Researcher: One tryptophan stands out on this target, a regulatory protein from Streptomyces, because it sits among small and oily helix residues where a binder could bury side chains against it. Here are the two sequences.
Target: MTTQFDVATGSGLPIDPGERRLHAAREAFEALCEIRRLMNTDAADPLATPALWERCQAVRAVALTLEANGLAPSALDSQGVRVATGYCVEDVPDRGGVVRVRWVGPSGSGVRFDQQRALQQCEQVLTGCGWTALLYRGPRRQWYLEVEALSL
Starting binder: MSLEELIKELKEAIDKEDPEEIKKVLEKLEKYFKKKDKAIAKIVKEFKKKVAKTGDDKATISIIKKFVKILLKILKIIKKIFKKN

Modelled complex:
């Protein structure tokens, strides 16, 4: 029996990393691509644009896209403490269809040293998969992406 | 009402080629998915808008059959692969 894939957004419990998880993420991403083929029937390249199914749940769609391309999610333990370094994908309040991607990790982990480079990798992956991703620098030298699917 | 029962009702309404009954079942489907999968609920909502604009019953039935085929394929993929929120 194939176990259903639980998308890791960066705000949940730690995943069990490794080849088995990566294979499952890639299989789920292939399913996402098949949904694009089914829904984007008027497009010359159905895979070039996120489907409505993705745009209505962009946090999960963006997170899956990142994990399937080898980027690791962040995580919280059961007490809400940050325990893994990686992406964290969240809705932007009052801006439907826009999500924010941060690169975060445990206190004292040195995450700010790699944050810009990691988010540039995220940007490259997401742009290559049909999302519009823009890199910004926020207060206290924190970097983030804003990600959305523009209308055709 | 379960998803399986709703799908059965939809297939029966399509077999009868009854656009009014199909619209009623699509309403039930949208309500069902609003609590279970908001993305699918939105897809059903957008499709309902297209059905409401079509005045030709035969063209409407053809469009509905195509949509239902696609929706059922998408639901099968989601059920097999993705854990629900």
């Amino acid at each position: 029996m194939t176990t259903q894939f639980d998308v890791a957004t960066g705000s949940g419990l730690p995943i069990d990393p490794g080849e088995r998880r990566l294979h499952a993420a890639r299989e789920a991403f292939e399913a996402l691509c098949e949904i694009r083929r089914l829904m984007n029937t008027d497009a010359a390249d159905p895979l070039a644009t996120p489907a409505l199914w993705e745009r209505c749940q962009a946090v999960r769609a963006v997170a899956l896209t990142l994990e399937a391309n080898g980027l690791a999610p962040s995580a919280l333990d059961s007490q809400g403490v940050r325990v893994a370094t990686g992406y964290c994908v969240e809705d932007v309040p009052d801006r439907g269809g826009v999500v924010r991607v941060r690169w975060v990790g445990p206190s004292g982990s040195g995450v700010r040293f790699d944050q810009q480079r990691a988010l540039q990798q995220c940007e490259q992956v997401l742009t290559g998969c049909g999302w519009t991703a823009l890199l910004y620098r926020g207060p206290r030298r924190q970097w983030y992406l804003e990600v959305e699917a523009l209308s055709l | 009402m379960s998803l399986e029962e709703l799908i059965k009702e939809l297939k029966e309404a399509i077999d009868k080629e009854d656009p009014e009954e199909i619209k009623k079942v699509l309403e039930k489907l949208e309500k069902y998915f609003k609590k279970k999968d908001k993305a699918i609920a939105k897809i059903v909502k957008e499709f309902k808008k297209k059905v409401a604009k079509t005045g030709d019953d035969k063209a409407t039935i053809s469009i509905i059959k195509k949509f239902v085929k696609i929706l059922l394929k998408i639901l099968k993929i989601i059920k097999k692969i993705f854990k629900k929120n």
What does the starting design place around that tryptophan, W53?

Modeller: Four binder residues: A39 and I43 from helix 3, I78 from helix 4, and F82 from the loop after it. F82 also reaches target A28, A31 and L64. Further along, binder I70, K73 and I74 cover target L38, while K83 pairs with target D6. All of this is computed: the structures are models, and every effect on binding is a prediction made from them, not a measurement.

Researcher: Start at the end of helix 4, where binder I81 lies against target E27, A28 and A31. What does the I81V replacement do?

Modeller: It is predicted to improve binding, so V81 joins the incumbent, the best design so far. Valine still packs against target A28 and A31 and keeps the backbone-to-backbone hydrogen bond with F5; only the E27 contact goes. A likely reason is that the smaller side chain suits a surface lined with alanines.

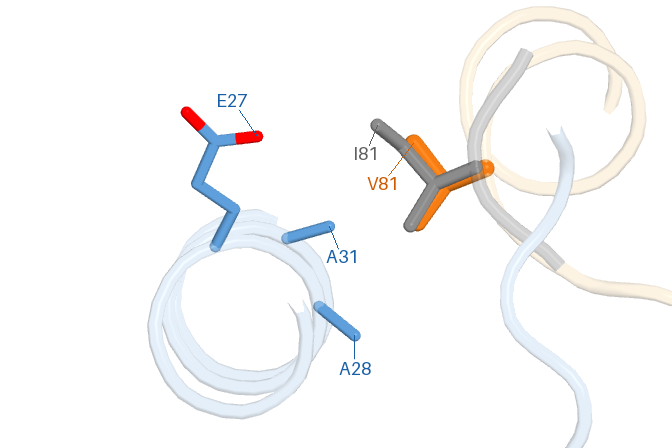
Close-up of I81V, with the old side chain in gray, the new one in orange and target residues E27, A28 and A31 in blue. Only one of the repeated predictions is pictured each time, with dashes for its possible hydrogen bonds; the text counts only contacts that most of the models share.

Researcher: The next mutant carries two replacements, K16N on helix 1 and E46F on helix 3. E46 packs against target L52. How does the pair fare?

Modeller: It ranks higher than the incumbent in the predictions, and both replacements are carried forward. Position 16 has no steady target contact before or after. F46 keeps L52 and adds target M39, and an oily aromatic ring probably suits those two residues better than a charged glutamate. Still, the two changes were made together, so the gain can't be assigned to F46 alone.

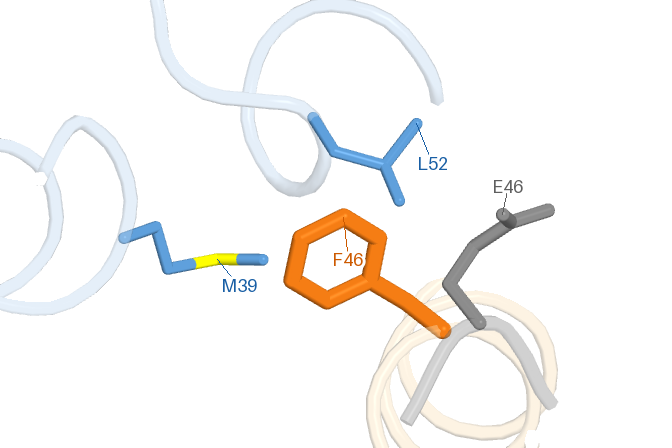
Close-up of E46F, with the old binder laid onto the new pose and target residues M39 and L52 drawn.

Researcher: Back to the tryptophan. Binder I78 packs on target I35 and W53. What about I78L?

Modeller: This mutant is expected to be a weaker binder, and the incumbent stays. L78 touches the same two target residues, but nearby I43 loses M39 and F82 loses A31. Leucine is as oily as isoleucine and the same size, so its different shape may disturb the neighbours.

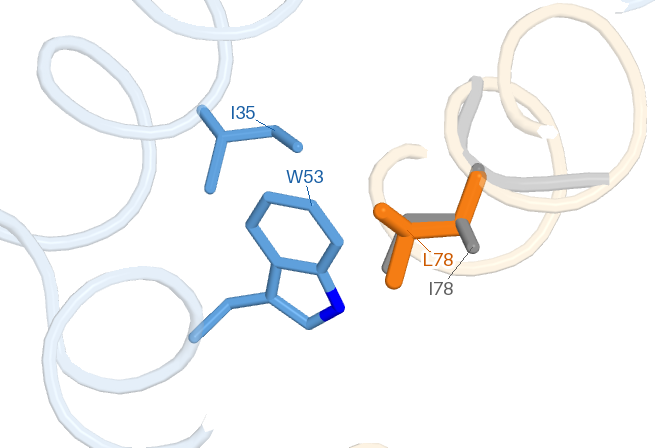
Close-up of I78L with target residues I35 and W53.

Researcher: K80, also on helix 4, only grazes target T2 and Q4. What if its charge is reversed, with K80E?

Modeller: Binding is predicted to be far weaker, so K80 remains. E80 has no steady target contact, and the whole pose shifts: F46 comes off L52 and I74 off L38, though A39 gains C56 and K73 gains A31. The charge reversal may be to blame, but so slight a contact doesn't explain so large a drop.

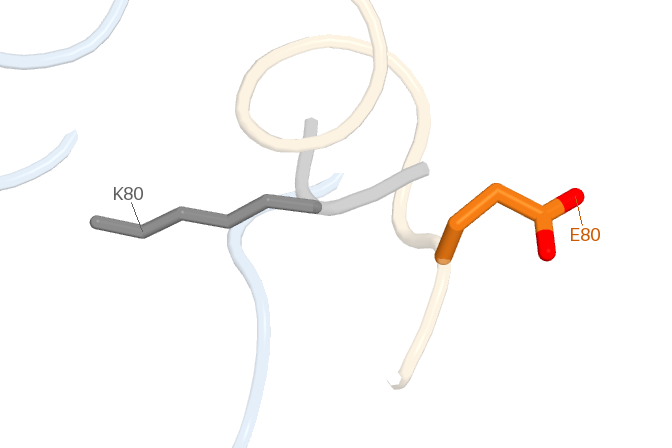
Close-up of K80E, with the old binder laid onto the new pose and no target residue close enough to be drawn.

Researcher: On helix 3, I40 makes a marginal contact with W53. Does trimming it, as I40A, matter?

Modeller: Hardly at all: the mutant ranks level with the incumbent, which is kept. A40 loses that light touch and I78 loses I35, while A39 picks up Q57 and I43 picks up L52. I40 probably contributes little, having had so little contact to lose.

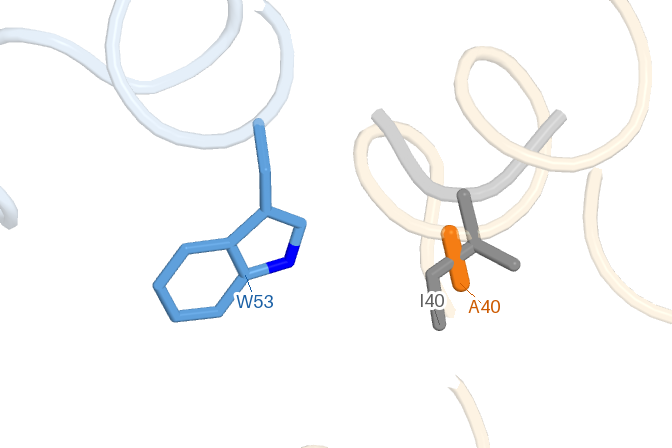
Close-up of I40A with target residue W53.

Researcher: Now the loop. K83 packs on target Q4 and D6, and its backbone hydrogen-bonds with F5 and to R60. What does K83G do?

Modeller: It is predicted to impair binding, and K83 stays. G83 merely brushes Q4, and both backbone hydrogen bonds disappear. Nearby, K79 loses its backbone hydrogen bond to Q4, and F82 loses A31. Glycine has no side chain to offer D6, and in particular no positive charge to set against that acid.

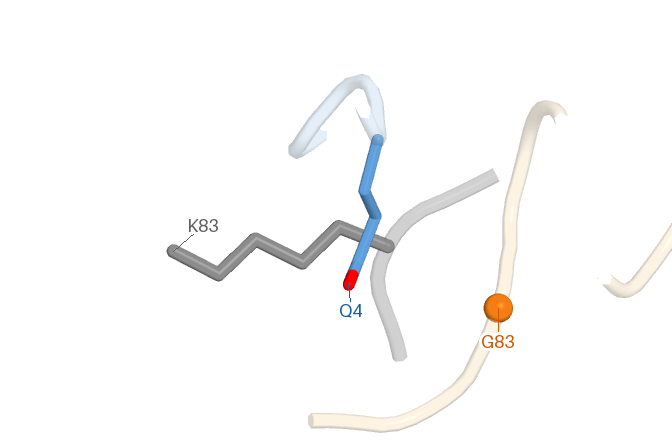
Close-up of K83G, with the old binder laid onto the new pose and target residue Q4 drawn.

Researcher: Would a large side chain do better there, as in K83Y?

Modeller: This mutant also ranks below the incumbent in the predictions, so the lysine is retained. Y83 is left with only a faint contact to Q4, and the same hydrogen bonds are lost, including the one from K79. New contacts from A39 to C56 and I43 to L52 don't make up for it. Size alone does not seem to replace lysine; tyrosine, too, lacks the positive charge.

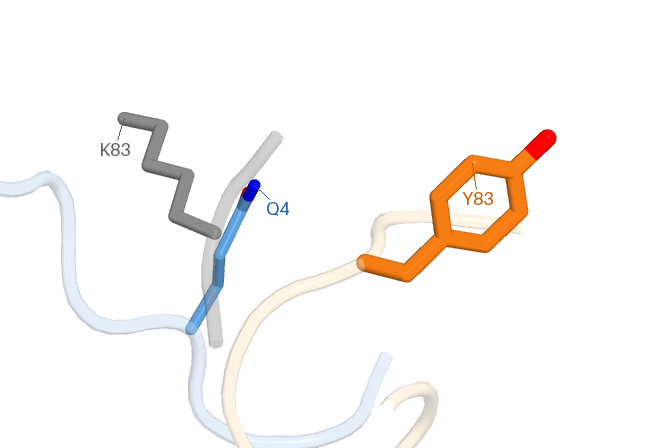
Close-up of K83Y, with the old binder laid onto the new pose and target residue Q4 drawn.

Researcher: F82 sits among target A28, A31, W53 and L64. How does F82L compare?

Modeller: It is expected to be a much weaker binder, and F82 is kept. L82 holds on to W53 but loses the other three. Leucine is oily but smaller and not aromatic, so it probably fills less of the space the ring occupied.

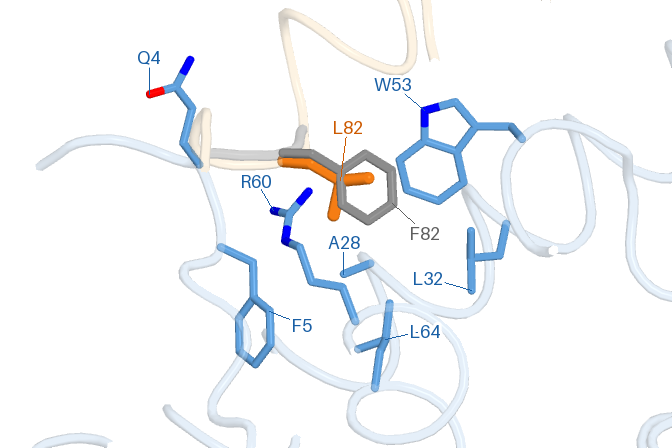
Close-up of F82L with target residues Q4, F5, A28, L32, W53, R60 and L64.

Researcher: If a ring works at 82, what about one at 78, beside the same tryptophan? Take I78Y.

Modeller: Predicted binding falls sharply, and I78 stays. The model doesn't settle on a reliable placement for this mutant, so there are no new contacts to interpret. Tyrosine's extra bulk and its polar hydroxyl are both plausible problems beside I35 and W53.

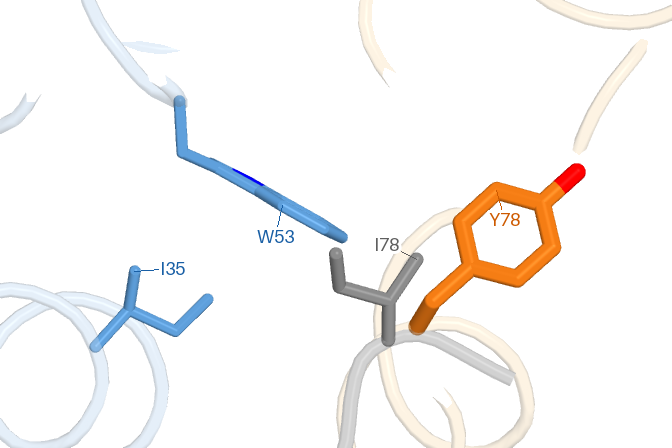
Close-up of I78Y with target residues I35 and W53.

Researcher: Return to position 81, now valine. What does V81L do?

Modeller: The mutant ranks far lower in the predictions, so valine holds its place. L81 keeps the backbone hydrogen bond with F5 and the packing on A31, but trades A28 for E27. The larger side chain is probably a poorer match for the alanines.

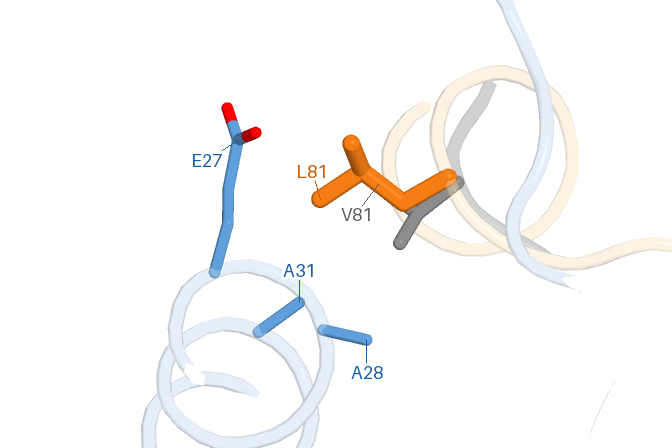
Close-up of V81L with target residues E27, A28 and A31.

Researcher: I74 packs on target L38 and M39. Would the longer, more flexible methionine of I74M serve?

Modeller: Predicted binding is weaker, and the incumbent is unchanged. M74 touches the same two residues, and I43 even gains L52, so the contacts don't account for the loss. Methionine's flexibility may carry a cost, but that is a guess.

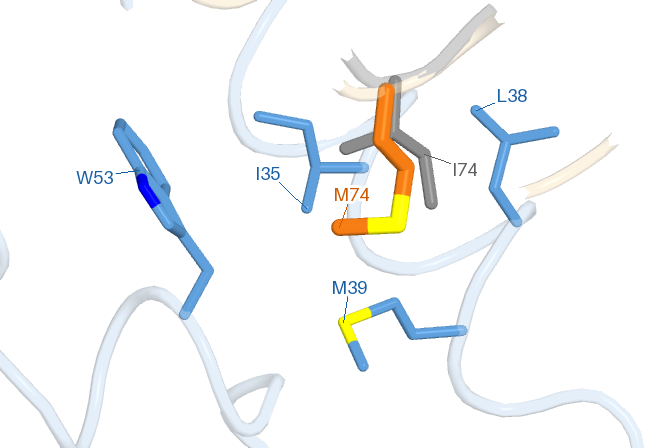
Close-up of I74M with target residues I35, L38, M39 and W53.

Researcher: I43 on helix 3 bridges target M39 and W53. What about I43L?

Modeller: No real difference is predicted, and isoleucine is kept. L43 retains M39 but loses W53, while A39 gains C56 and Q57. Those changes may roughly cancel out.

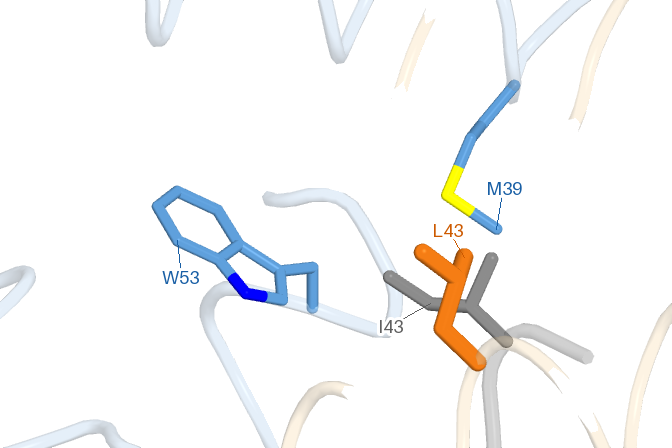
Close-up of I43L with target residues M39 and W53.

Researcher: The next mutant pairs K83S with N85E. N85 only just touches target R60. What happens?

Modeller: The pair is predicted to impair binding, so neither replacement is adopted. S83 keeps a backbone hydrogen bond to Q4 but loses D6, F5 and R60. E85 finds no steady contact, even though its charge is opposite to that of R60. Losing lysine's charge and reach may matter, as with the other K83 replacements, but this mutant can't separate the two positions.

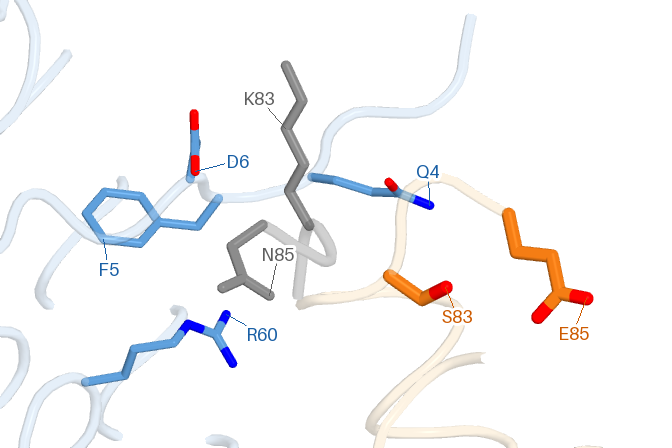
Close-up of K83S and N85E with target residues Q4, F5, D6 and R60.

Researcher: And the largest ring at position 78, I78W?

Modeller: It is expected to bind far more weakly, and I78 remains. W78 loses I35 and barely meets W53. K83 gives up F5, D6 and R60, outweighing new contacts such as N85's hydrogen bond to Q4. The side chain is probably too big for this spot.

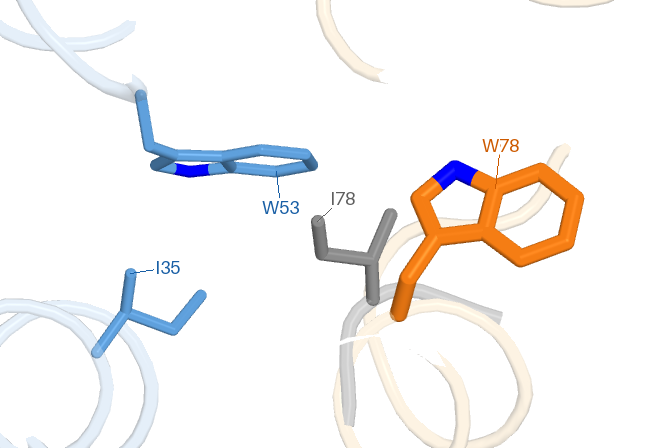
Close-up of I78W with target residues I35 and W53.

Researcher: Then a polar side chain at 82, with F82Q and N85D together?

Modeller: This double mutant ranks far below the incumbent in the predictions, and both replacements are dropped. Q82 leaves its four oily partners and packs on T2 instead, D85 touches nothing steadily, and the pose shifts, pulling I74 off L38 and M39. Polar glutamine is a likely poor substitute for phenylalanine, though N85D may share the blame.

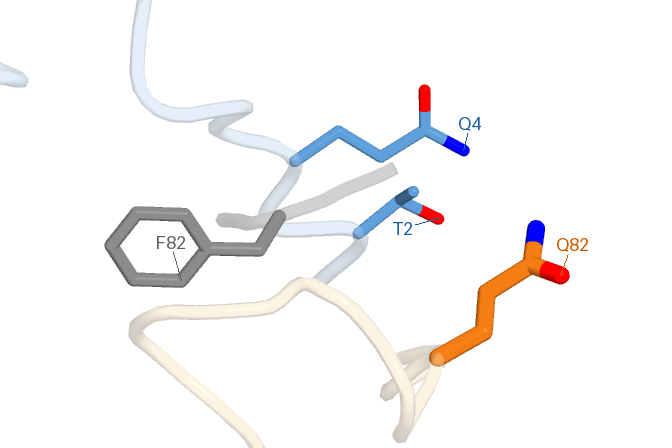
Close-up of F82Q, with the old binder laid onto the new pose and target residues T2 and Q4 drawn.

Researcher: Position 43 once more, this time with I43V.

Modeller: Binding is predicted to improve, and V43 enters the incumbent. Valine keeps both M39 and W53, and A39 gains C56 and Q57. Because A39 makes those same gains in I43L, they don't explain the improvement by themselves. A smaller side chain that still reaches W53 is the likelier reason.

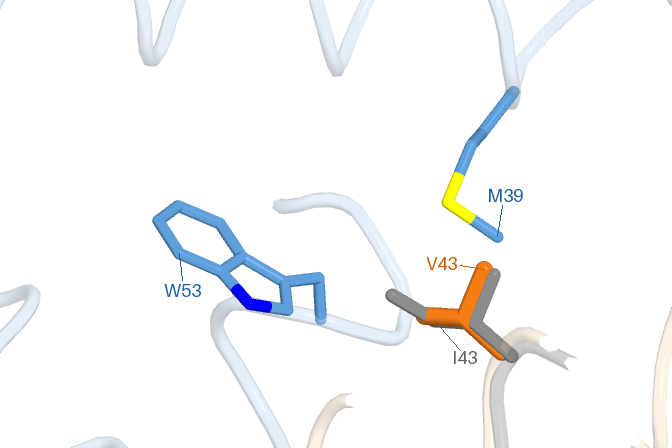
Close-up of I43V with target residues M39 and W53.

Researcher: Where does that leave the design?

Modeller: That last mutant is the best of the series, with I81V, K16N, E46F and I43V all in place. It is predicted to bind far better than the starting design.
Final binder: MSLEELIKELKEAIDNEDPEEIKKVLEKLEKYFKKKDKAIAKVVKFFKKKVAKTGDDKATISIIKKFVKILLKILKIIKKVFKKN

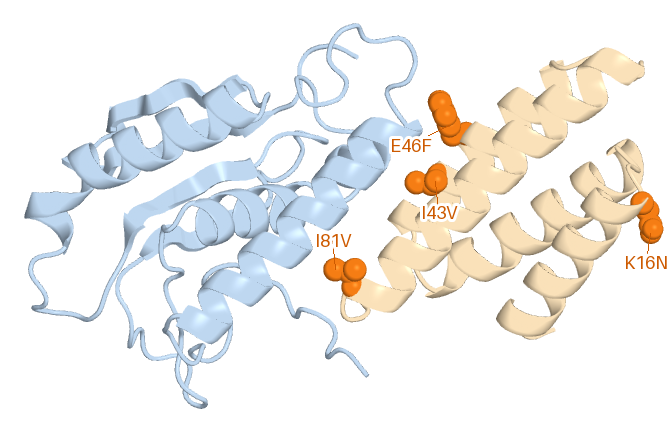
The whole final complex, with the target in pale blue, the binder in pale orange and the side chains that differ from the start as orange spheres.

Researcher: So what does this target want from a binder?

Modeller: The predictions favor an oily core around W53, fitted closely. Position 82 wants phenylalanine: leucine loses contacts, and glutamine fares badly too, though it was tested alongside N85D. Position 78 wants isoleucine, with leucine weaker and the big aromatics much weaker. Valine is favored at 43 and at 81, where leucine is far worse. Isoleucine is preferred over methionine at 74, facing L38 and M39. Phenylalanine at 46 looks useful over M39 and L52, with the caveat that it arrived with K16N.

At the edge, keep lysine at 83, near D6; glycine and tyrosine both weaken predicted binding, as does serine paired with N85E. Keep K80 as well, and avoid a negative charge there. I40 seems free to shrink. Above all, avoid assuming that more oil or more bulk helps: beside these alanines and this tryptophan, the predictions reward fit.